The target was a DUF6455 domain-containing protein from Frigidibacter.

Target sequence, possibly one domain of the protein: MGLQGDVGTHLWLTRGMAARVGVSLDAVLHEGTLTRADFAGMVTRCRSCSQPADCLAFQTAGGPVCAEPPAYCANRALLAELQDLG

Starting nanobody (VHH), with residues numbered sequentially along each chain: EVQLAESGGGLVEPGGSLRLSCAASGRIDDDSRMGWGRQAPGKQRELVATIFDNDDEIYVDSVKGRFTISRDNAKNTVYLQMNSLKPEDTAVYYCNALSLPSEVELDVSWGQGTQVTVSS

Predicted structure:
Amino acid sequence: MGLQGDVGTHLWLTRGMAARVGVSLDAVLHEGTLTRADFAGMVTRCRSCSQPADCLAFQTAGGPVCAEPPAYCANRALLAELQDLG
Amino acid sequence: EVQLAESGGGLVEPGGSLRLSCAASGRIDDDSRMGWGRQAPGKQRELVATIFDNDDEIYVDSVKGRFTISRDNAKNTVYLQMNSLKPEDTAVYYCNALSLPSEVELDVSWGQGTQVTVSS
């Protein structure tokens, strides 16, 4: 078992990444498209990330909503799927 | 509505130290994260360090082991202790605040910047 990052930090990073790619986590949770267990899984995957500085740099770059999450993001496939559904 | 005021920049010799301060005033969201970025001439602004409200710290690799971010929540102030300074650390250093005012909007606020010059 490897060390995981802080839950609070990675909850924020997960929320920030979703915002940068235009995914409303509240909307997809309310619709049932994403379950609460799925969301907890997103945060858990994020806590295993080795590139939180790159994640913050991506989030702080500003500008319009990004079309794709970065390749290093453990939630990239899920976020891309959620972008397509919305 | 948040205002960020940096101080502590200056001229220092290689190997020297500086401590930057950033005072935040106005309304600061509980969800805000504070940090530091820097911009060298002719380059893009880069992230340097970020501190979360749980005191978790994230650094870019180029400054790990040399720079330390900290904060005093009672004063709404964030610090960057810079040790073992190198000429490539020369840049304008900016304090920042990151907030999530909506589910699909991330705001970044930057201060006015403070110059750090590392030279003989």

All structures and binding outcomes described here were predicted by computation, and none was measured.

The first variant, R33Y+V104P, had weaker predicted binding than the starting design, which remained the template. In CDR1, tyrosine lay against the target's Trp12 as arginine had. In CDR3, valine had rested on target Ser24, whereas proline only grazed Ala19. The binder's Asp31 also lost its backbone hydrogen bond with Trp12. Proline may have distorted the loop, although the two substitutions were not separated.

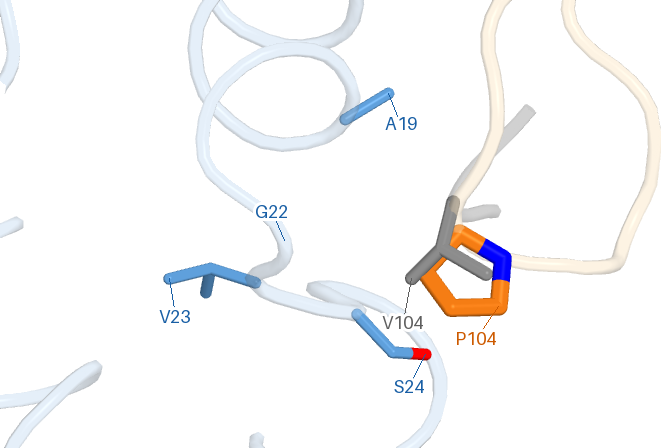
V104P beside target Ala19, Gly22, Val23 and Ser24, with the old side chain gray, the new one orange and target residues blue. Throughout, dashed lines are the polar contacts of just the one model drawn; the text goes by what most predictions agree on, which may be fewer bonds.

With N54R+L98F, the modelled interaction was about as strong as before, and the template was kept. Asn54 in CDR2 had hydrogen-bonded to target Asp6 and Thr9, while arginine formed a salt bridge with Asp6 alone. Phenylalanine in CDR3 added target Leu56 to the leucine's contacts with Trp12 and Thr60. Any gain may have been offset as the binder's Asp56 came close to the similarly charged Asp6.

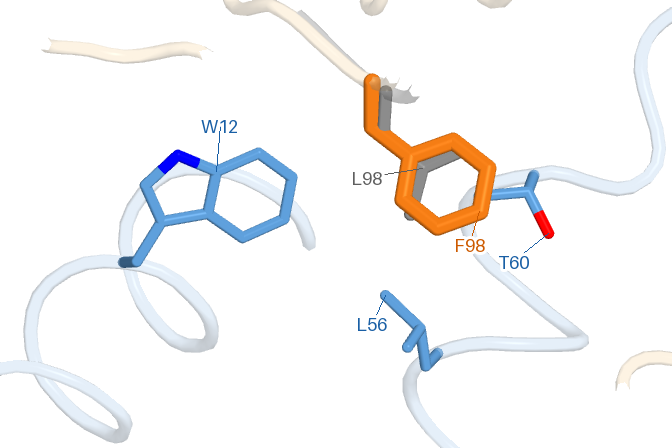
L98F with target Trp12, Leu56 and Thr60.

F52Y+D56N, both in CDR2, was expected to be a much weaker binder and was discarded. Phe52 had sat among target Thr9, Trp12, Leu13 and Leu56, and Asp56 had hydrogen-bonded to Thr9. The variant could not be placed reliably, so its contacts were unknown. A hydroxyl in that largely nonpolar patch and the loss of a charged hydrogen-bond acceptor were both plausible costs.

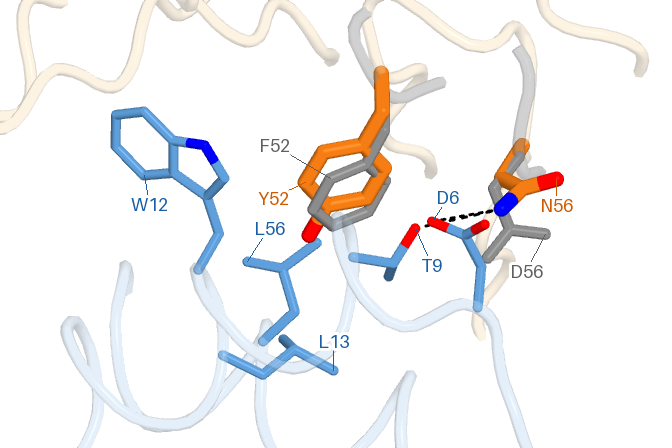
F52Y+D56N with target Asp6, Thr9, Trp12, Leu13 and Leu56.

R33A+L100F left predicted binding essentially unchanged and was not adopted. Alanine still reached target Trp12, suggesting that the long, charged arginine was dispensable. In CDR3, phenylalanine covered the same helical surface as leucine, formed by target Trp12, Arg15 and Gly16. Because glycine has no side chain, it can leave room on a helix for either hydrophobic group.

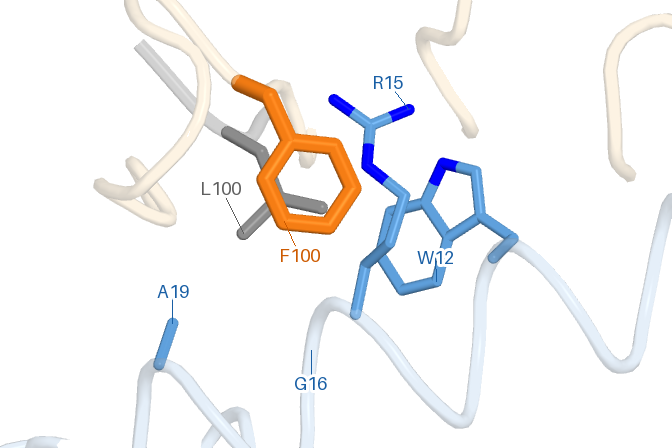
L100F with target Trp12, Arg15, Gly16 and Ala19.

The CDR3 pair L98V+S99T also made little difference to the modelled interaction, so the template stood. The shorter valine retained target Trp12 but no longer reached Thr60. Ser99 had only brushed Trp12, and threonine made no lasting contact, so there was apparently little to lose there.

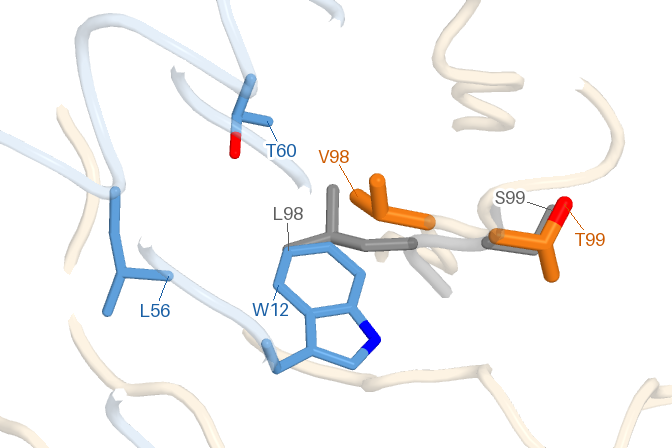
L98V+S99T with target Trp12, Leu56 and Thr60.

Predicted binding was stronger for P101L+E103D, in CDR3, and this variant became the template. Neither proline nor leucine at position 101 contacted the target steadily. Aspartate preserved the glutamate's hydrogen bond to target Ser24 and added one to the backbone of Asp26, despite remaining near that residue's negative charge. The shorter carboxylate may have fitted better where the target's loop entered a helix, since backbone amides are often exposed there. Removing proline could also have relaxed CDR3.

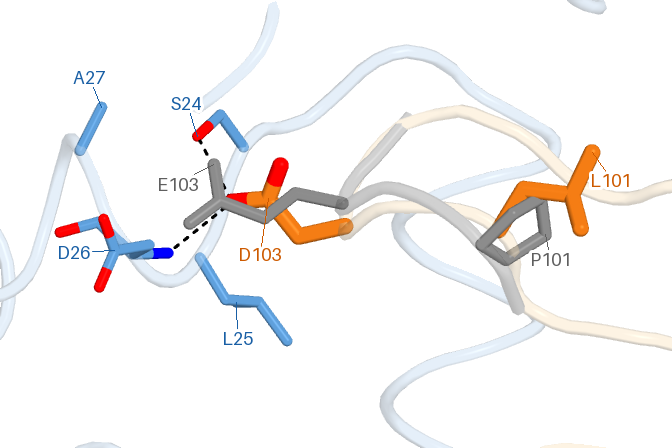
P101L+E103D with target Ser24, Leu25, Asp26 and Ala27.

I58D+L106Q weakened the modelled interaction and was set aside. Ile58 in CDR2 had lain across target Pro52, Ala53 and Leu56; aspartate lost Ala53 and brought a charge to this nonpolar surface. In CDR3, glutamine gave up the leucine's contact with target Trp12 but hydrogen-bonded to Gln59 and the Gly16 backbone. The new bonds presumably did not repay the cost of replacing hydrophobic groups with ones that water solvates well.

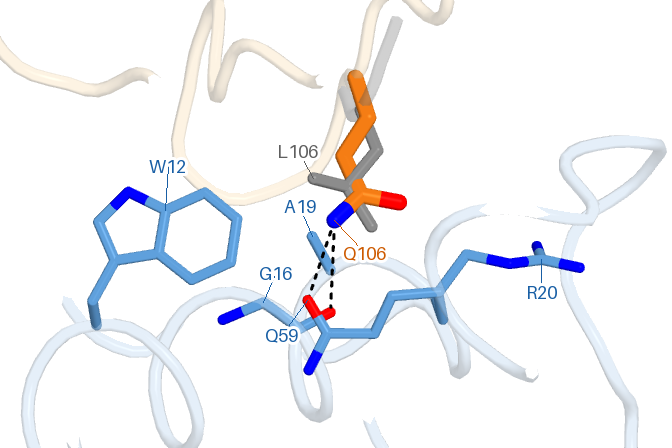
L106Q with target Trp12, Gly16, Ala19, Arg20 and Gln59.

R33P+L100F was expected to be a stronger binder and was carried forward as the new template. Proline in CDR1 met target Trp12 as arginine had, and phenylalanine in CDR3 kept the leucine's partners, Trp12, Arg15 and Gly16. These unchanged contacts did not explain the gain. Proline might have stiffened CDR1 or sat favorably against the indole ring. L100F had earlier accompanied R33A without benefit, but on a different template, so the credit could not be assigned.

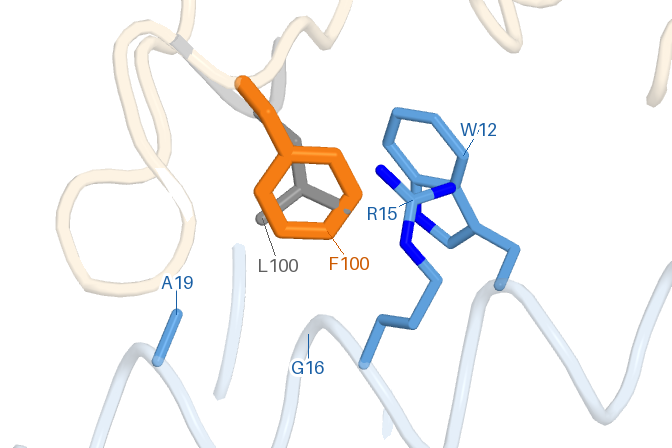
L100F with target Trp12, Arg15, Gly16 and Ala19.

For L98V+D103N, in CDR3, predicted binding was weaker, and the template was retained. Valine touched target Trp12 as well as the leucine's partner, Thr60. In the template, Asp103 hydrogen-bonded to target Ser24 and the backbone of Leu25 and Asp26; asparagine stayed nearby but made none of these bonds. As L98V had been tolerated in an earlier pair, the missing bonds were the likelier cause.

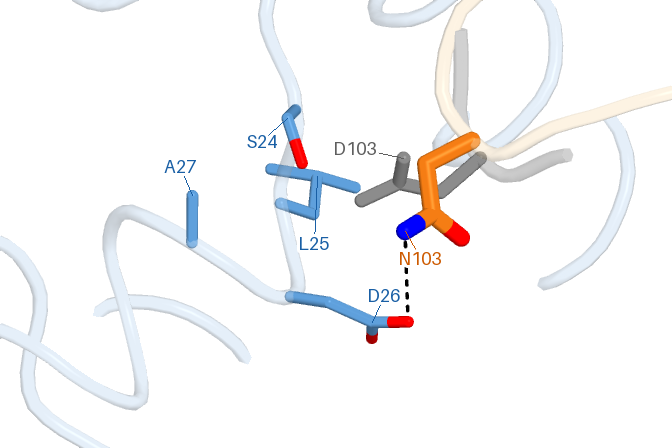
D103N with target Ser24, Leu25, Asp26 and Ala27.

F52M+Y59F, in CDR2, gave a comparable modelled interaction and did not replace the template. Methionine maintained the phenylalanine's contacts with target Thr9 and Trp12, though not Leu56, suggesting that a flexible nonpolar chain could substitute for the ring. Binder position 59 only skimmed target Ala53, with or without its hydroxyl.

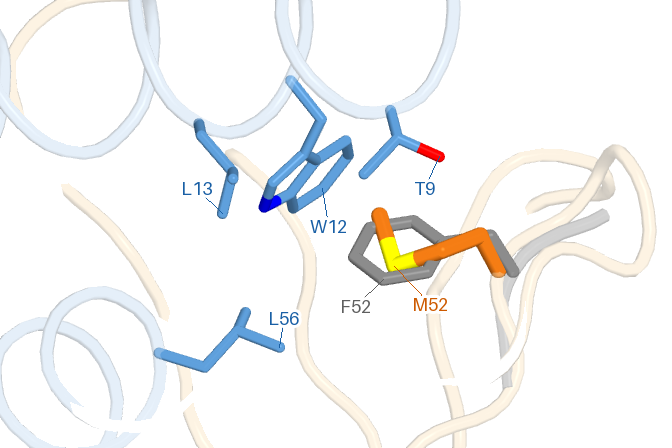
F52M with target Thr9, Trp12, Leu13 and Leu56.

The CDR3 variant L98H+F100P had far weaker predicted binding and was dropped. Leu98 had rested against target Thr60, and Phe100 against Trp12, Arg15 and Gly16, but their replacements made only glancing contacts. The binder's Leu101 now met Trp12, while Asp103 lost its hydrogen bonds to Ser24 and the Leu25 backbone. This pattern suggested that the loop had shifted, perhaps because proline constrained its backbone.

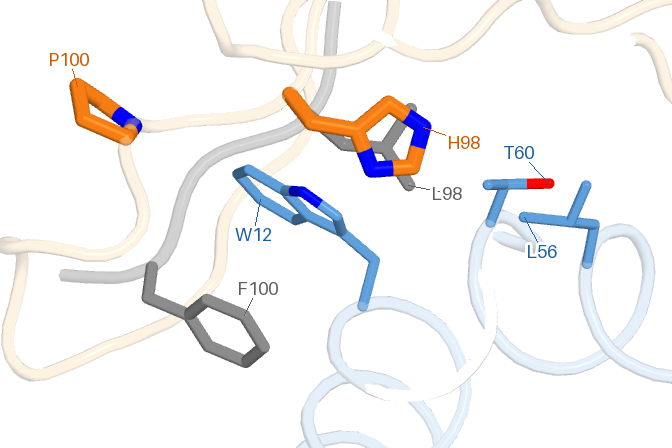
L98H+F100P with target Trp12, Leu56 and Thr60, with the old binder laid onto the new pose.

With D31R+F100Y, the modelled interaction became much weaker, leaving the template in place. Asp31 in CDR1 had made only light contact with target Trp12 and Arg15, and arginine had no stable partner. Tyrosine in CDR3 hydrogen-bonded to the Trp12 backbone but lost the phenylalanine's contact with Gly16. Repulsion between binder Arg31 and target Arg15, or a ring displaced by its hydroxyl, could have contributed.

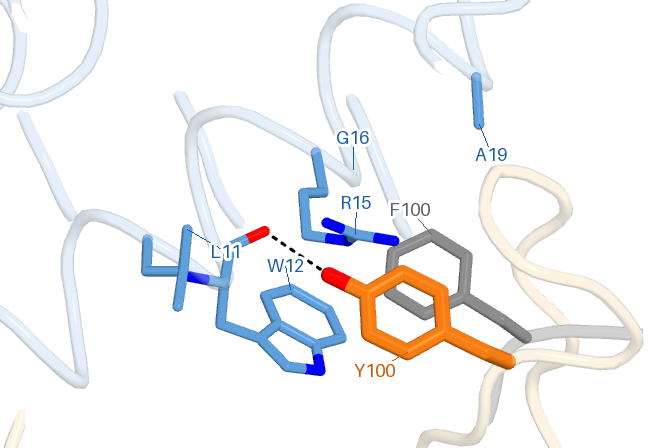
F100Y with target Leu11, Trp12, Arg15, Gly16 and Ala19.

D103S+V104A, in CDR3, was expected to bind about as well as the template and was not taken forward. Serine lacked the aspartate's backbone bonds, but hydrogen-bonded to target Ser24 and Asp26 without bringing a negative charge near the latter. Alanine, like valine, touched Ser24. Hydrogen bonding at position 103 thus seemed more important than charge.

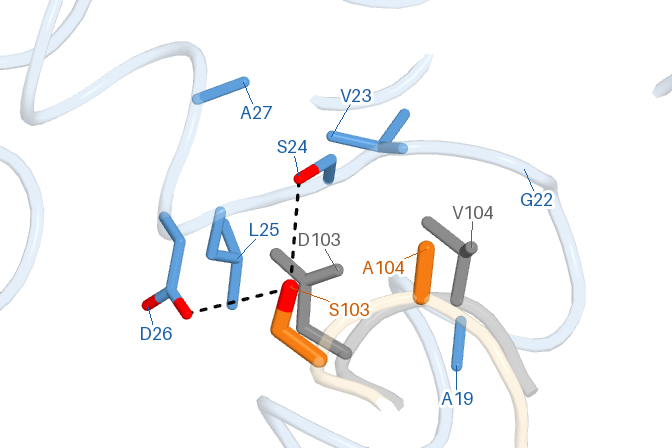
D103S+V104A with target Ala19 and the stretch from Gly22 to Ala27.

Predicted binding weakened with D56G+D103N, which was rejected. Asp56 in CDR2 had contacted target Asp6 and hydrogen-bonded to Thr9, whereas glycine scarcely reached Thr9. Asparagine in CDR3 again failed to reproduce the aspartate's hydrogen bonds around target Ser24. The binder's Phe52 and Ile58 also lost target Leu56, suggesting that CDR2 had slipped.

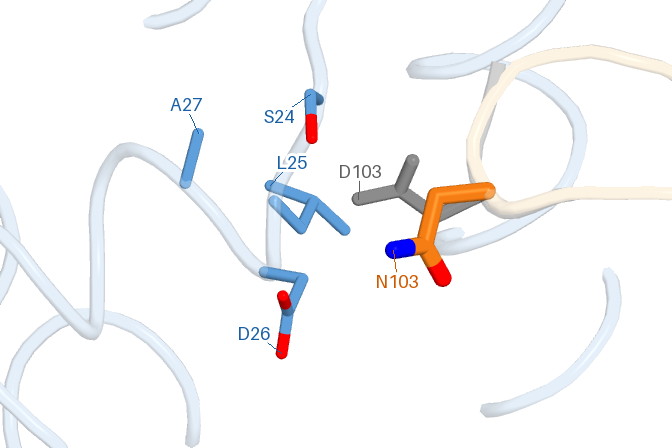
D103N with target Ser24, Leu25, Asp26 and Ala27.

D31N+D56A was expected to be a weaker binder, and the template was unchanged. Position 31 in CDR1 remained marginal, with asparagine just brushing target Trp12. In CDR2, alanine still touched target Asp6 but could not hydrogen-bond to Thr9, and the binder's Asn54 lost its own bond to that threonine. Asp56 therefore appeared to support a small polar network, consistent with the weaker predictions for every variant that replaced it.

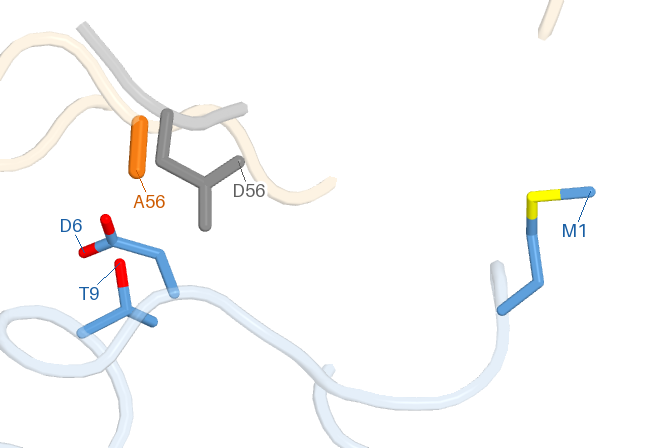
D56A with target Met1, Asp6 and Thr9.

D31Q+F100L produced no appreciable change in the modelled interaction and was not kept. Glutamine in CDR1 was as peripheral to target Trp12 and Arg15 as aspartate had been. Leucine in CDR3 held both of those residues, though it lost Gly16. This suggested that position 100 did not need an aromatic ring, and that Pro33 may have mattered more in the earlier gain.

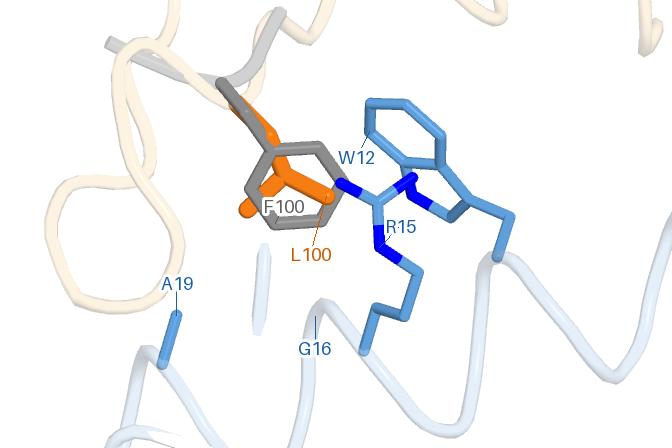
F100L with target Trp12, Arg15, Gly16 and Ala19.

The CDR2 pair T50L+I58M gave weaker predicted binding and was not adopted. Leucine met target Leu56 just as threonine had, while methionine kept the isoleucine's contacts with Pro52 and Leu56 but lost Ala53. So small a change only partly explained the result. The original side chains, both branched close to the backbone, may have fitted this helix more snugly.

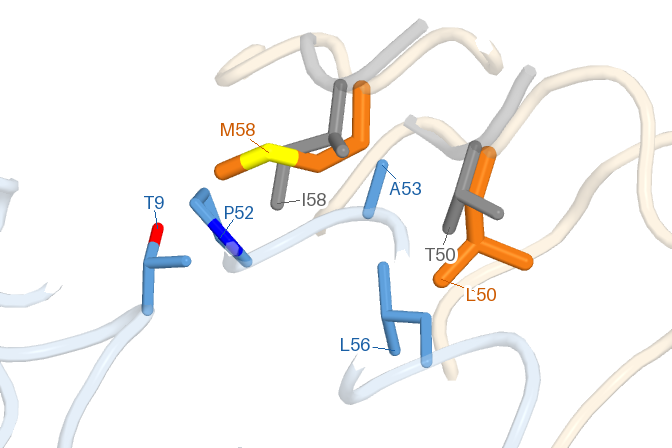
T50L+I58M with target Thr9, Pro52, Ala53 and Leu56.

The best design overall combined P101L+E103D with R33P+L100F. Its predicted binding was much stronger than that of the starting nanobody, and its interface was modelled with confidence.

Final sequence: EVQLAESGGGLVEPGGSLRLSCAASGRIDDDSPMGWGRQAPGKQRELVATIFDNDDEIYVDSVKGRFTISRDNAKNTVYLQMNSLKPEDTAVYYCNALSFLSDVELDVSWGQGTQVTVSS

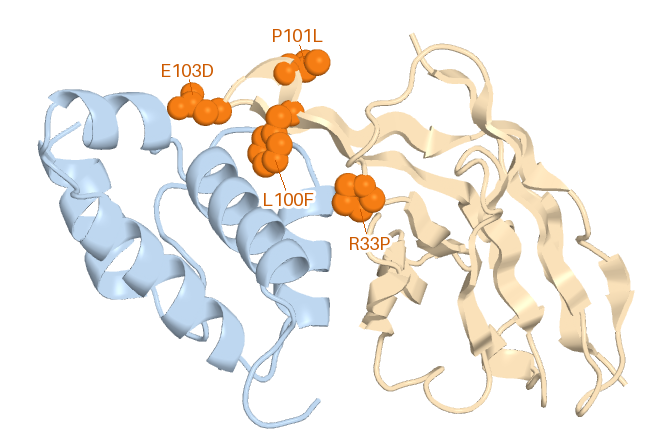
The final complex, with the target pale blue, the binder pale orange and side chains that differ from the start shown as orange spheres.

Taken together, the predictions favored nonpolar coverage of the target's helices, flanked by hydrogen bonds. Around target Trp12, they favored proline at binder position 33, phenylalanine or methionine at 52, and phenylalanine or leucine at 100. The helix bearing target Leu56 and Thr60 was best served by the binder's framework Leu47, Thr50 and Ile58, together with nonpolar residues at 98, 106 and 108. At one edge, binder Asn54 and Asp56 engaged target Asp6 and Thr9. At the other, position 103 needed a short side chain able to hydrogen-bond around target Ser24 and Asp26, as aspartate and serine did but asparagine did not.

The predictions disfavored replacing binder Asp56, introducing polar groups at the nonpolar positions 52, 58, 98, 100 and 106, placing proline at 100 or 104, and putting arginine at 31, near target Arg15. Because the substitutions were all made in pairs, these preferences for individual positions remained inferences.